Target, the rRNA maturation RNase YbeY from Actinomycetota: MAIEITNTSGQLVPSNELTSLITFSMAALKLNPECDLNVGFIDDEYMTELHIKWMDEPGSTDVLSFPMDMPENESDIVTLGDIMISPAFAEVQAKAAGHSSEHEIFILAIHGLLHIIGYDHADPAEERVMFALQEEIVENWKKTQ

Starting design, a 63-residue minibinder: MLDEALIRLLIKILFYLSPYPPDRKIRVRSRSKRESTMVTVAEYREFLREMIEKVEEKKRRRR

Predicted complex (target, then binder):
Amino acid sequence: MAIEITNTSGQLVPSNELTSLITFSMAALKLNPECDLNVGFIDDEYMTELHIKWMDEPGSTDVLSFPMDMPENESDIVTLGDIMISPAFAEVQAKAAGHSSEHEIFILAIHGLLHIIGYDHADPAEERVMFALQEEIVENWKKTQ
Amino acid sequence: MLDEALIRLLIKILFYLSPYPPDRKIRVRSRSKRESTMVTVAEYREFLREMIEKVEEKKRRRR
Repeated sequence: MAIEITNTSGQLVPSNELTSLITFSMAALKLNPECDLNVGFIDDEYMTELHIKWMDEPGSTDVLSFPMDMPENESDIVTLGDIMISPAFAEVQAKAAGHSSEHEIFILAIHGLLHIIGYDHADPAEERVMFALQEEIVENWKKTQ
Repeated sequence: MLDEALIRLLIKILFYLSPYPPDRKIRVRSRSKRESTMVTVAEYREFLREMIEKVEEKKRRRR
């Protein structure tokens, strides 16, 4: 199992496009396409439980990532980890940002993937690098669609 | 249906966690918070099992 998307949220998500995007992204990031990645779409009730439990923060959020292994080279096949996304929360954020819910979900999926492989936004310089990269990947993928 | 999909997701995650030692650390990250949280595989596994039980109980009460 390479990329697995499980939607438990009760909302439609663009699963085929997400699989395509994540596959494109893994190639761009020099990850073996056979690496395992689990992407779960969950409702705000469950996301609130995760957010409180693991981040000690009240309320829901858009994405949480649970990294497991990081490959040392392109030939390594590992379990990368889990990415949990709330499409309901993403819809609210997309409206505020002035773009589609679908686009927001694409950004969140790549944000989670970048965290799994070690990108971070702990300071402003890291934040700029990570956020620029996630935008670049999504935009480059869209050009191939 | 949604409860069943959530249980499937949680069981799948437990399957992928099974080869890891219980003291192995996972660095949980969010987009909104700059700081990560370190948790063990044992803690993640226990949370997932507890959640499965909650969802199963919720299914029974609906019936």

The site spanned an exposed sheet on the target (T6, G40, D82, M84), a helix carrying Y46 and W54, a strand running from V63 to P67, and a histidine-rich cleft (H111, H115, H121). The binder laid its first helix on the sheet, its first strand along target S65 and the following loop in the cleft, while its second helix faced target Y46 and W54. All structures and binding outcomes here were predicted by computer, not measured.

## Variant 1

The binder was mutated from I to M at position 13 and R to M at position 31, and predicted affinity declined from the starting design. Binder R31 had formed salt bridges with target D62 and E104. Methionine still lay against target L108 and H111 and reached F131, but had no charge to offer the acids. Binder M13 also lost touch with target D82, so either mutation could have contributed.

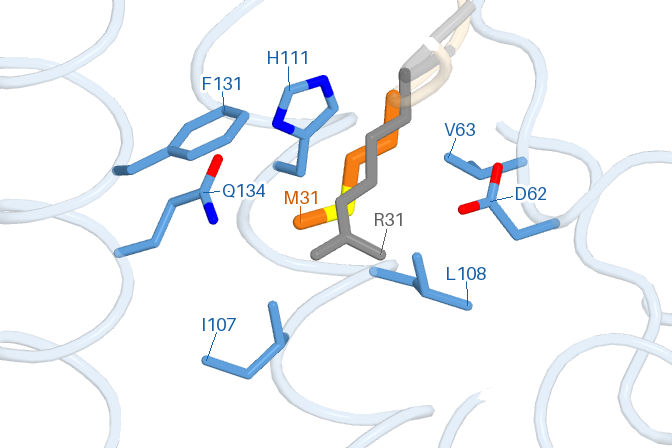
R to M at position 31 near target D62, L108, H111 and F131, with the old side chain gray, the new one orange and target residues blue. Here and below, any dashes link polar atoms that lie close in one sampled model; some don't hold up in repeat predictions, and the text doesn't count them.

## Variant 2

Consider Y to F at position 20, R to K at 27, V to L at 28 and L to M at 48. Relative to the starting design, modelled affinity was lowered. Binder F20 lacked tyrosine's hydrogen bond to target D69. Binder L28 added target W54, M55 and L64 to its F66 contact, while positions 27 and 48 stayed peripheral. Extra packing did not make this a better combination.

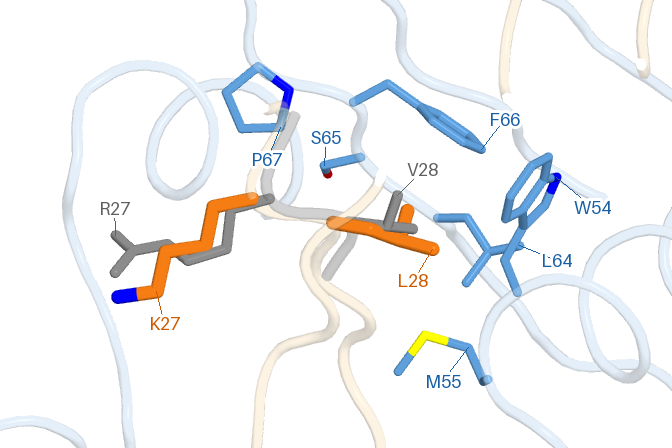
V to L at position 28 and R to K at 27, with target W54, M55, S65 and F66.

## Variant 3

The binder was changed from L to I at position 9 and L to M at 17. What followed was a large impairment of predicted binding, with no reliable placement on the target. Binder L9 had rested on target T6, T8, G40 and M84, and binder L17 on target M68. Isoleucine branches closer to the backbone and may have fitted the sheet poorly, though it was not tested alone.

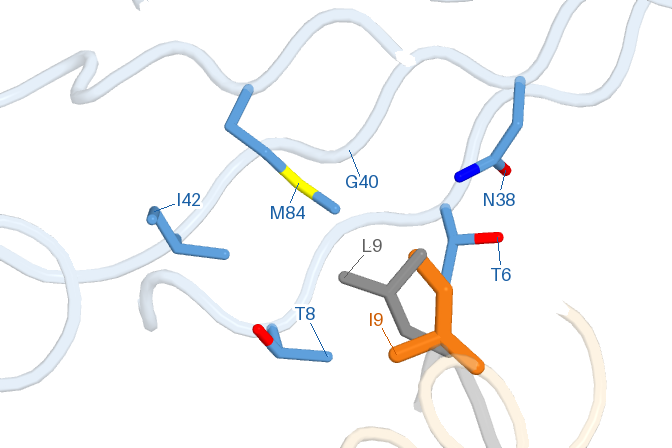
L to I at position 9, with target T6, T8, G40 and M84.

## Variant 4

The next mutations were R to W at position 24 and V to N at 28. The computed outcome was a steep decline, and the binder's position became uncertain. Binder R24 had held target D69 and the M68 backbone, while binder V28 had covered target F66. Removing that positive charge and putting a polar amide beside an aromatic ring were both plausible costs.

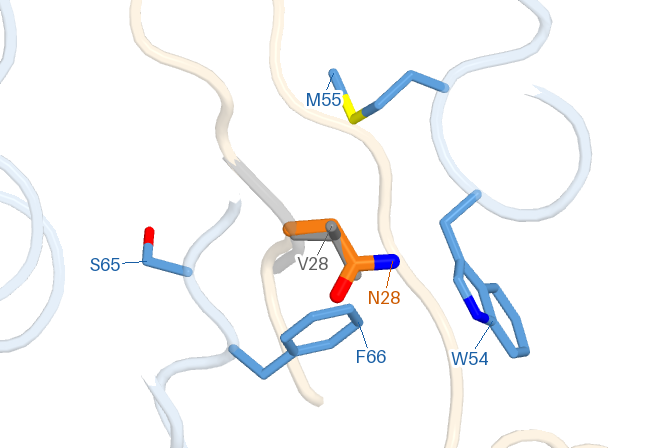
V to N at position 28, with target W54, M55 and F66.

## Variant 5

With L to F at position 9 and Y to W at 20, the expected strength of binding shrank sharply. Binder F9 traded target T8 for N38 and V39, and nearby binder K12 lost its hydrogen bond to target T6, suggesting that the ring disturbed the helix's seating. Binder W20 still touched target M68 and D69, but without tyrosine's hydrogen bond.

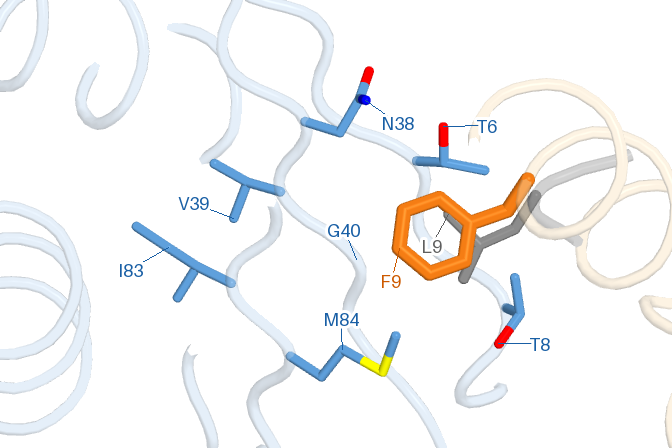
L to F at position 9, with target T6, T8, N38 and M84.

## Variant 6

For K to G at position 12, S to H at 30, K to M at 33 and E to W at 43, the prediction was severely impaired binding. No dependable complex emerged. Binder K12 and K33 had paired with target E4 and E57, binder S30 had lain by target M55 and H121, and binder E43 against target W54. Lost charges, added bulk or a helix-weakening glycine could each have mattered.

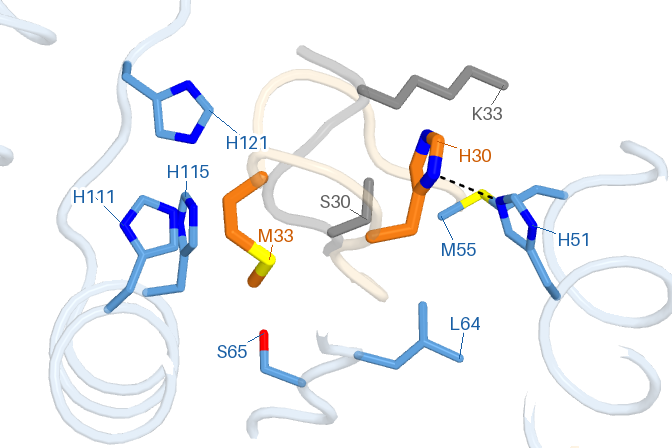
S to H at position 30 and K to M at 33, with target M55, H115 and H121.

## Variant 7

With Y to F at position 20 and S to M at 32, predicted affinity barely departed from the starting design. Binder F20 gave up the hydrogen bond to target D69 but kept its packing and added T79. Binder M32 reached target D62 and F89, while binder R31 lost its bridge to target E104. The tyrosine hydroxyl seemed dispensable, unless the methionine compensated.

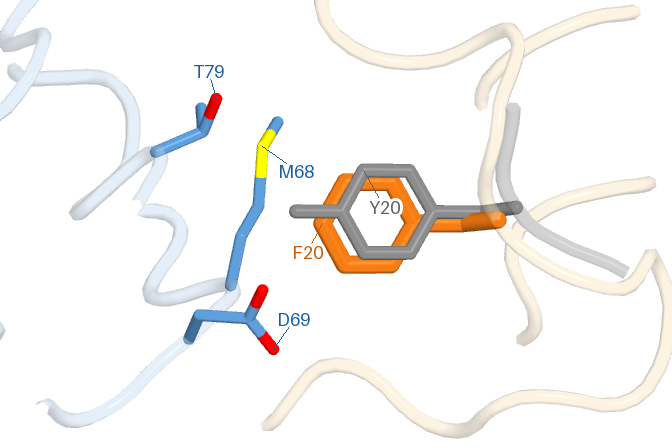
Y to F at position 20, with target M68, D69 and T79.

## Variant 8

Take Y to Q at position 20, R to K at 24, R to K at 34 and Y to F at 44. Modelled affinity was greatly lowered. Both lysines kept their salt bridges, but binder K34 lost arginine's contacts with target H121 and A122. Binder Q20 hydrogen-bonded to target D69 without covering M68, and binder F44 could not hydrogen-bond to target D82. Preserving charge was evidently not enough.

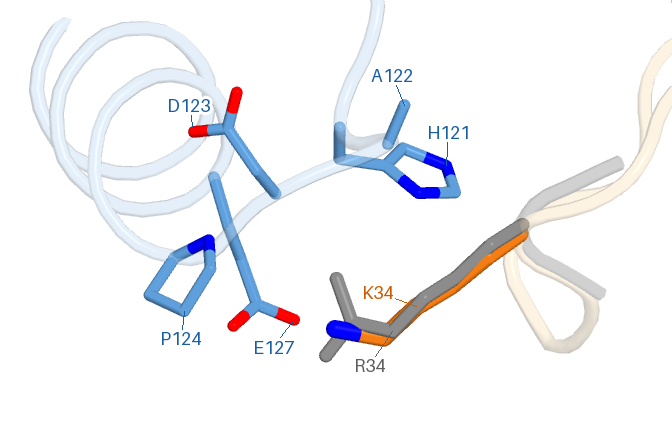
R to K at position 34, with target H121, A122 and E127.

## Variant 9

Changing Y to E at position 20 and R to N at 31 brought a major impairment in computed binding. Binder E20 put a negative charge beside target D69, where a ring had packed. Binder N31 hydrogen-bonded to target D62 and H111, but lost the salt bridges and no longer reached target L108. Both repulsion and shorter reach probably hurt.

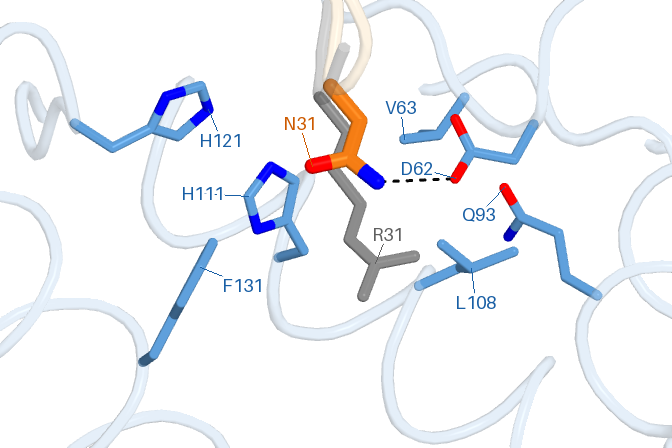
R to N at position 31, with target D62, V63, L108 and H111.

## Variant 10

The mutations here were L to I at position 9, Y to H at 20, R to Y at 27 and S to N at 30. Predicted binding declined heavily, leaving no trustworthy pose to inspect. Binder R27 had only grazed the target, but the others had touched its sheet, M68 and M55 respectively. Sharing I9 with variant 3 made that mutation a suspect, without isolating it.

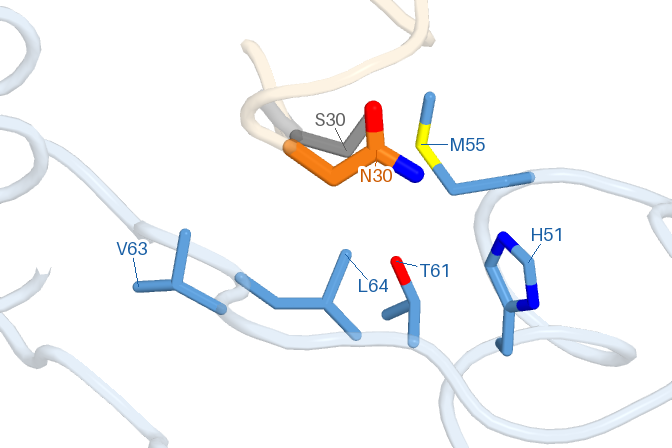
S to N at position 30, with target H51, M55 and L64.

## Variant 11

With V to I at position 39 and K to V at 59, the expected strength of binding grew. Binder V39 had touched only target W54, whereas the longer isoleucine also reached F66, bridging the aromatic rings. Position 59 made no consistent contact before or after, so I39 was the likelier cause, though not a proven one. Both mutations were carried forward in the best design so far.

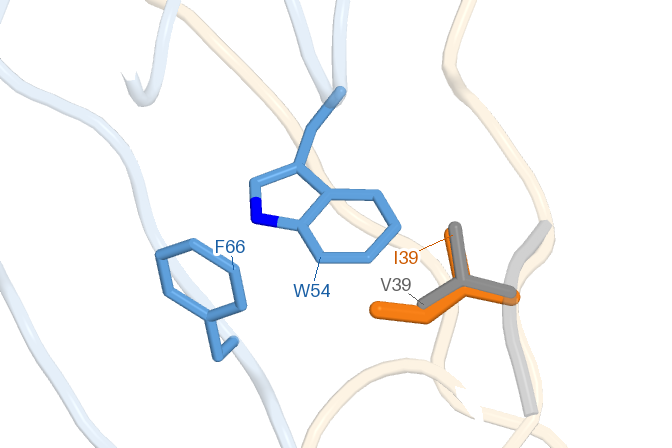
V to I at position 39, with target W54 and F66.

## Variant 12

For Y to H at position 20 and R to Y at 29, the prediction was much poorer binding than for the best design so far. Binder H20 kept a hydrogen bond to target D69 but lost the packing on M68. Binder Y29 kept backbone pairing with target S65 and gained P67, but gave up the salt bridge to D120. The cost could not be divided between them.

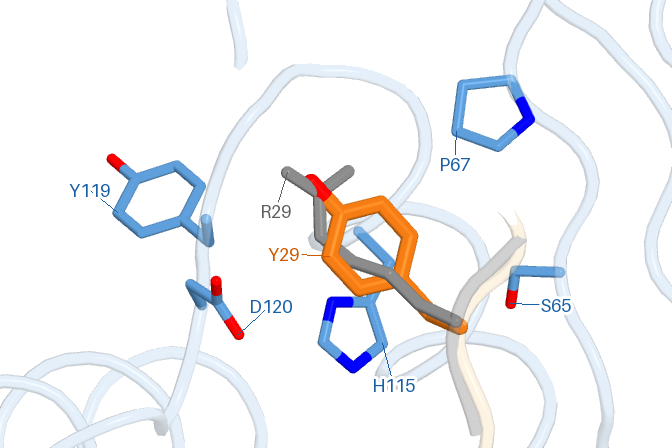
R to Y at position 29, with target S65, P67, H115 and D120.

## Variant 13

With Y to W at position 16 and R to Y at 31, predicted affinity fell far below the best design so far. Both residues touched more of the target: binder W16 added target E4 and L37, and binder Y31 added target V63, F131 and H121. However, the salt bridges to target D62 and E104 vanished, again suggesting that packing could not replace charge there.

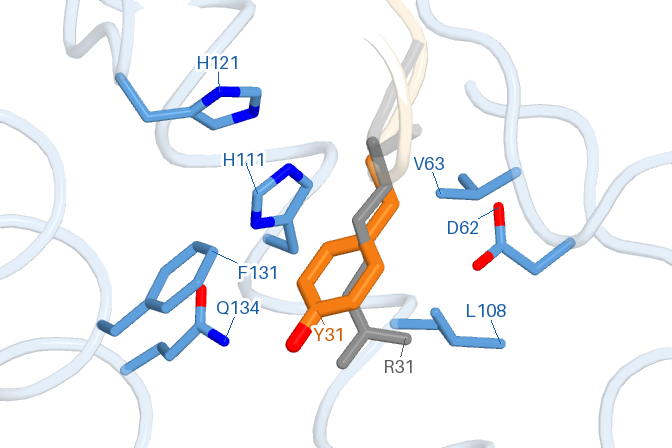
R to Y at position 31, with target D62, H111, H121 and F131.

## Variant 14

Consider R to E at position 24 and Y to D at 44. Modelled affinity dropped steeply relative to the best design so far. Binder E24 turned a salt bridge with target D69 into a meeting of like charges, a likely penalty. The short binder D44 scarcely reached target F66 and lost tyrosine's hydrogen bond to D82.

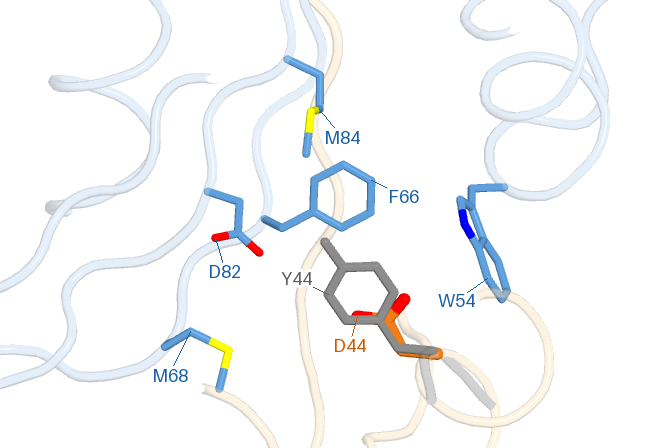
Y to D at position 44, with target W54, F66 and D82.

## Variant 15

The binder was changed from L to H at position 9 and from I back to V at 39. A large loss of predicted binding followed. Binder H9 hydrogen-bonded to target T6 but left T8, G40 and M84, while binder V39 no longer reached target F66. A polar ring probably suited the sheet poorly, compounding the reversion.

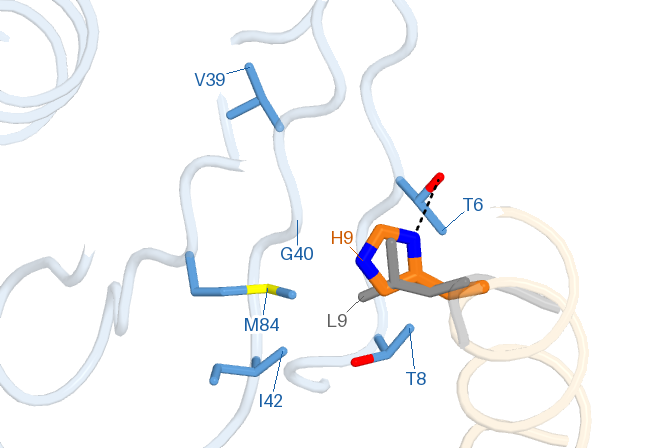
L to H at position 9, with target T6, T8, G40 and M84.

## Variant 16

Next came S to A at position 32 and Y to E at 44, with essentially no change in computed binding. Position 32 remained marginal. Binder E44 lost the hydrogen bond and placed its charge near target D82, yet packed against target W54 and F66. Its longer chain may have preserved packing that aspartate could not, although variant 14 had also altered R24.

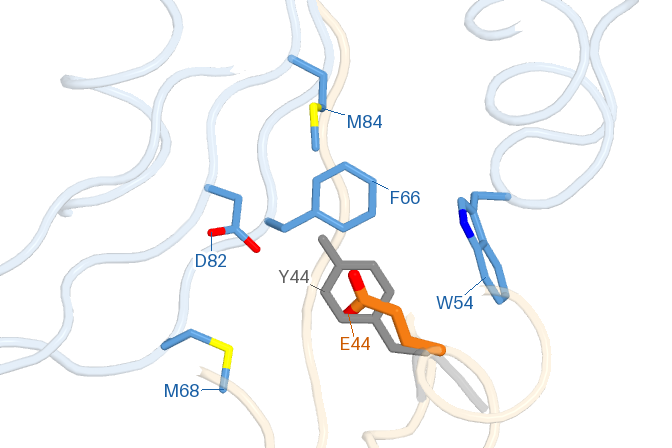
Y to E at position 44, with target W54, F66 and D82.

## Variant 17

For the variant with K to R at position 33 and I to L at 39, expected binding strength shrank. Binder R33 kept the salt bridge to target E57 but lost lysine's hydrogen bond to the M55 backbone. Binder L39 touched the same target rings as isoleucine, so any cost of its shape was not apparent from the contacts.

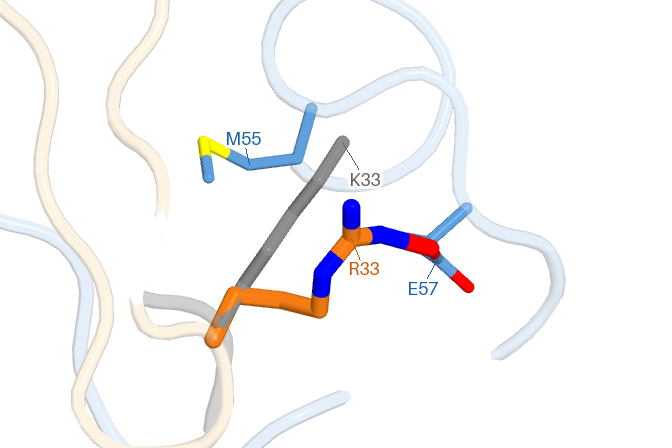
K to R at position 33, with target M55 and E57.

## Variant 18

For L to N at position 2, R to Y at 29, S to A at 30 and F to H at 47, the prediction was improved binding over the best design so far. Binder N2 paired its backbone with target T8, and binder H47 kept phenylalanine's packing while adding a hydrogen bond to target Y46. Binder Y29 exchanged target D120 for P67, and binder A30 gave up hydrogen bonds to target H115 and H121 while settling against M55. No mutation earned individual credit, but Y29's presence suggested that variant 12 had suffered from H20 or from a different context. All four were kept.

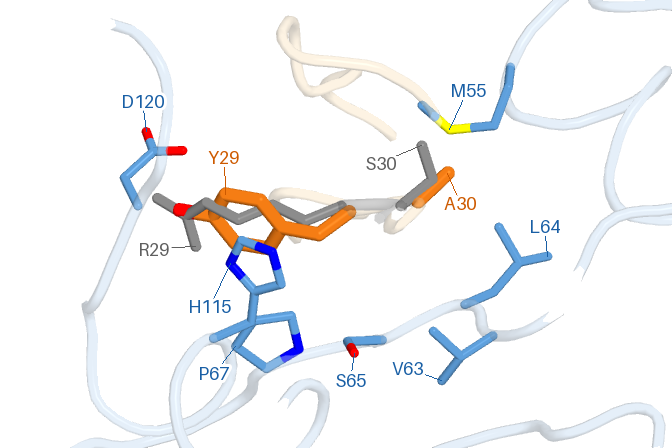
R to Y at position 29 and S to A at 30, with target M55, P67, H115 and D120.

## What the predictions favored

Variant 18, which also carried the mutations of variant 11, was the best overall, with a confidently modelled interface and far better predicted binding than the start.

Final design: MNDEALIRLLIKILFYLSPYPPDRKIRVYARSKRESTMITVAEYREHLREMIEKVEEKVRRRR

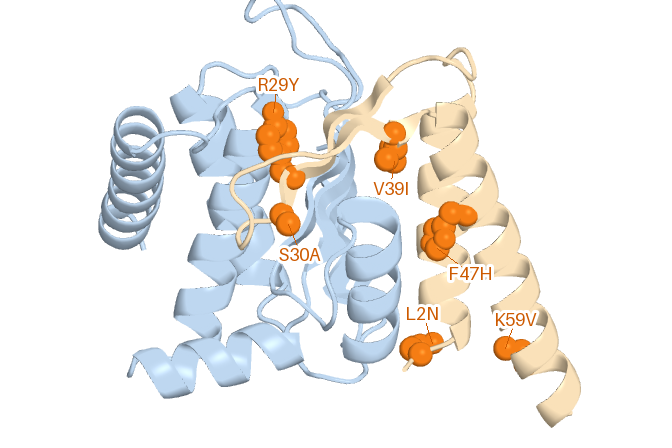
The final complex, with the target pale blue, the binder pale orange and side chains that differ from the start as orange spheres.

Since mutations always came in groups, preferences at single positions remained inferences. The predictions favored leucine at binder position 9 on the target's sheet, and a phenyl ring at 20 against target M68. They favored positive charge facing the target's acids: binder R24 at D69, R31 at D62 and E104, K33 at E57 and R34 at E127.

Around target W54 and F66, the favored binder residues were the nonpolar V28 and I39, while position 44 tolerated tyrosine or glutamate. The best combination also paired the backbone of binder Y29 with target S65, kept position 30 small, and offered hydrogen bonds from binder N2 and H47 to target T8 and Y46.

The predictions argued against replacing binder L9 or R31, putting acids beside target D69, and trading the packing at binder position 20 for a hydrogen bond alone.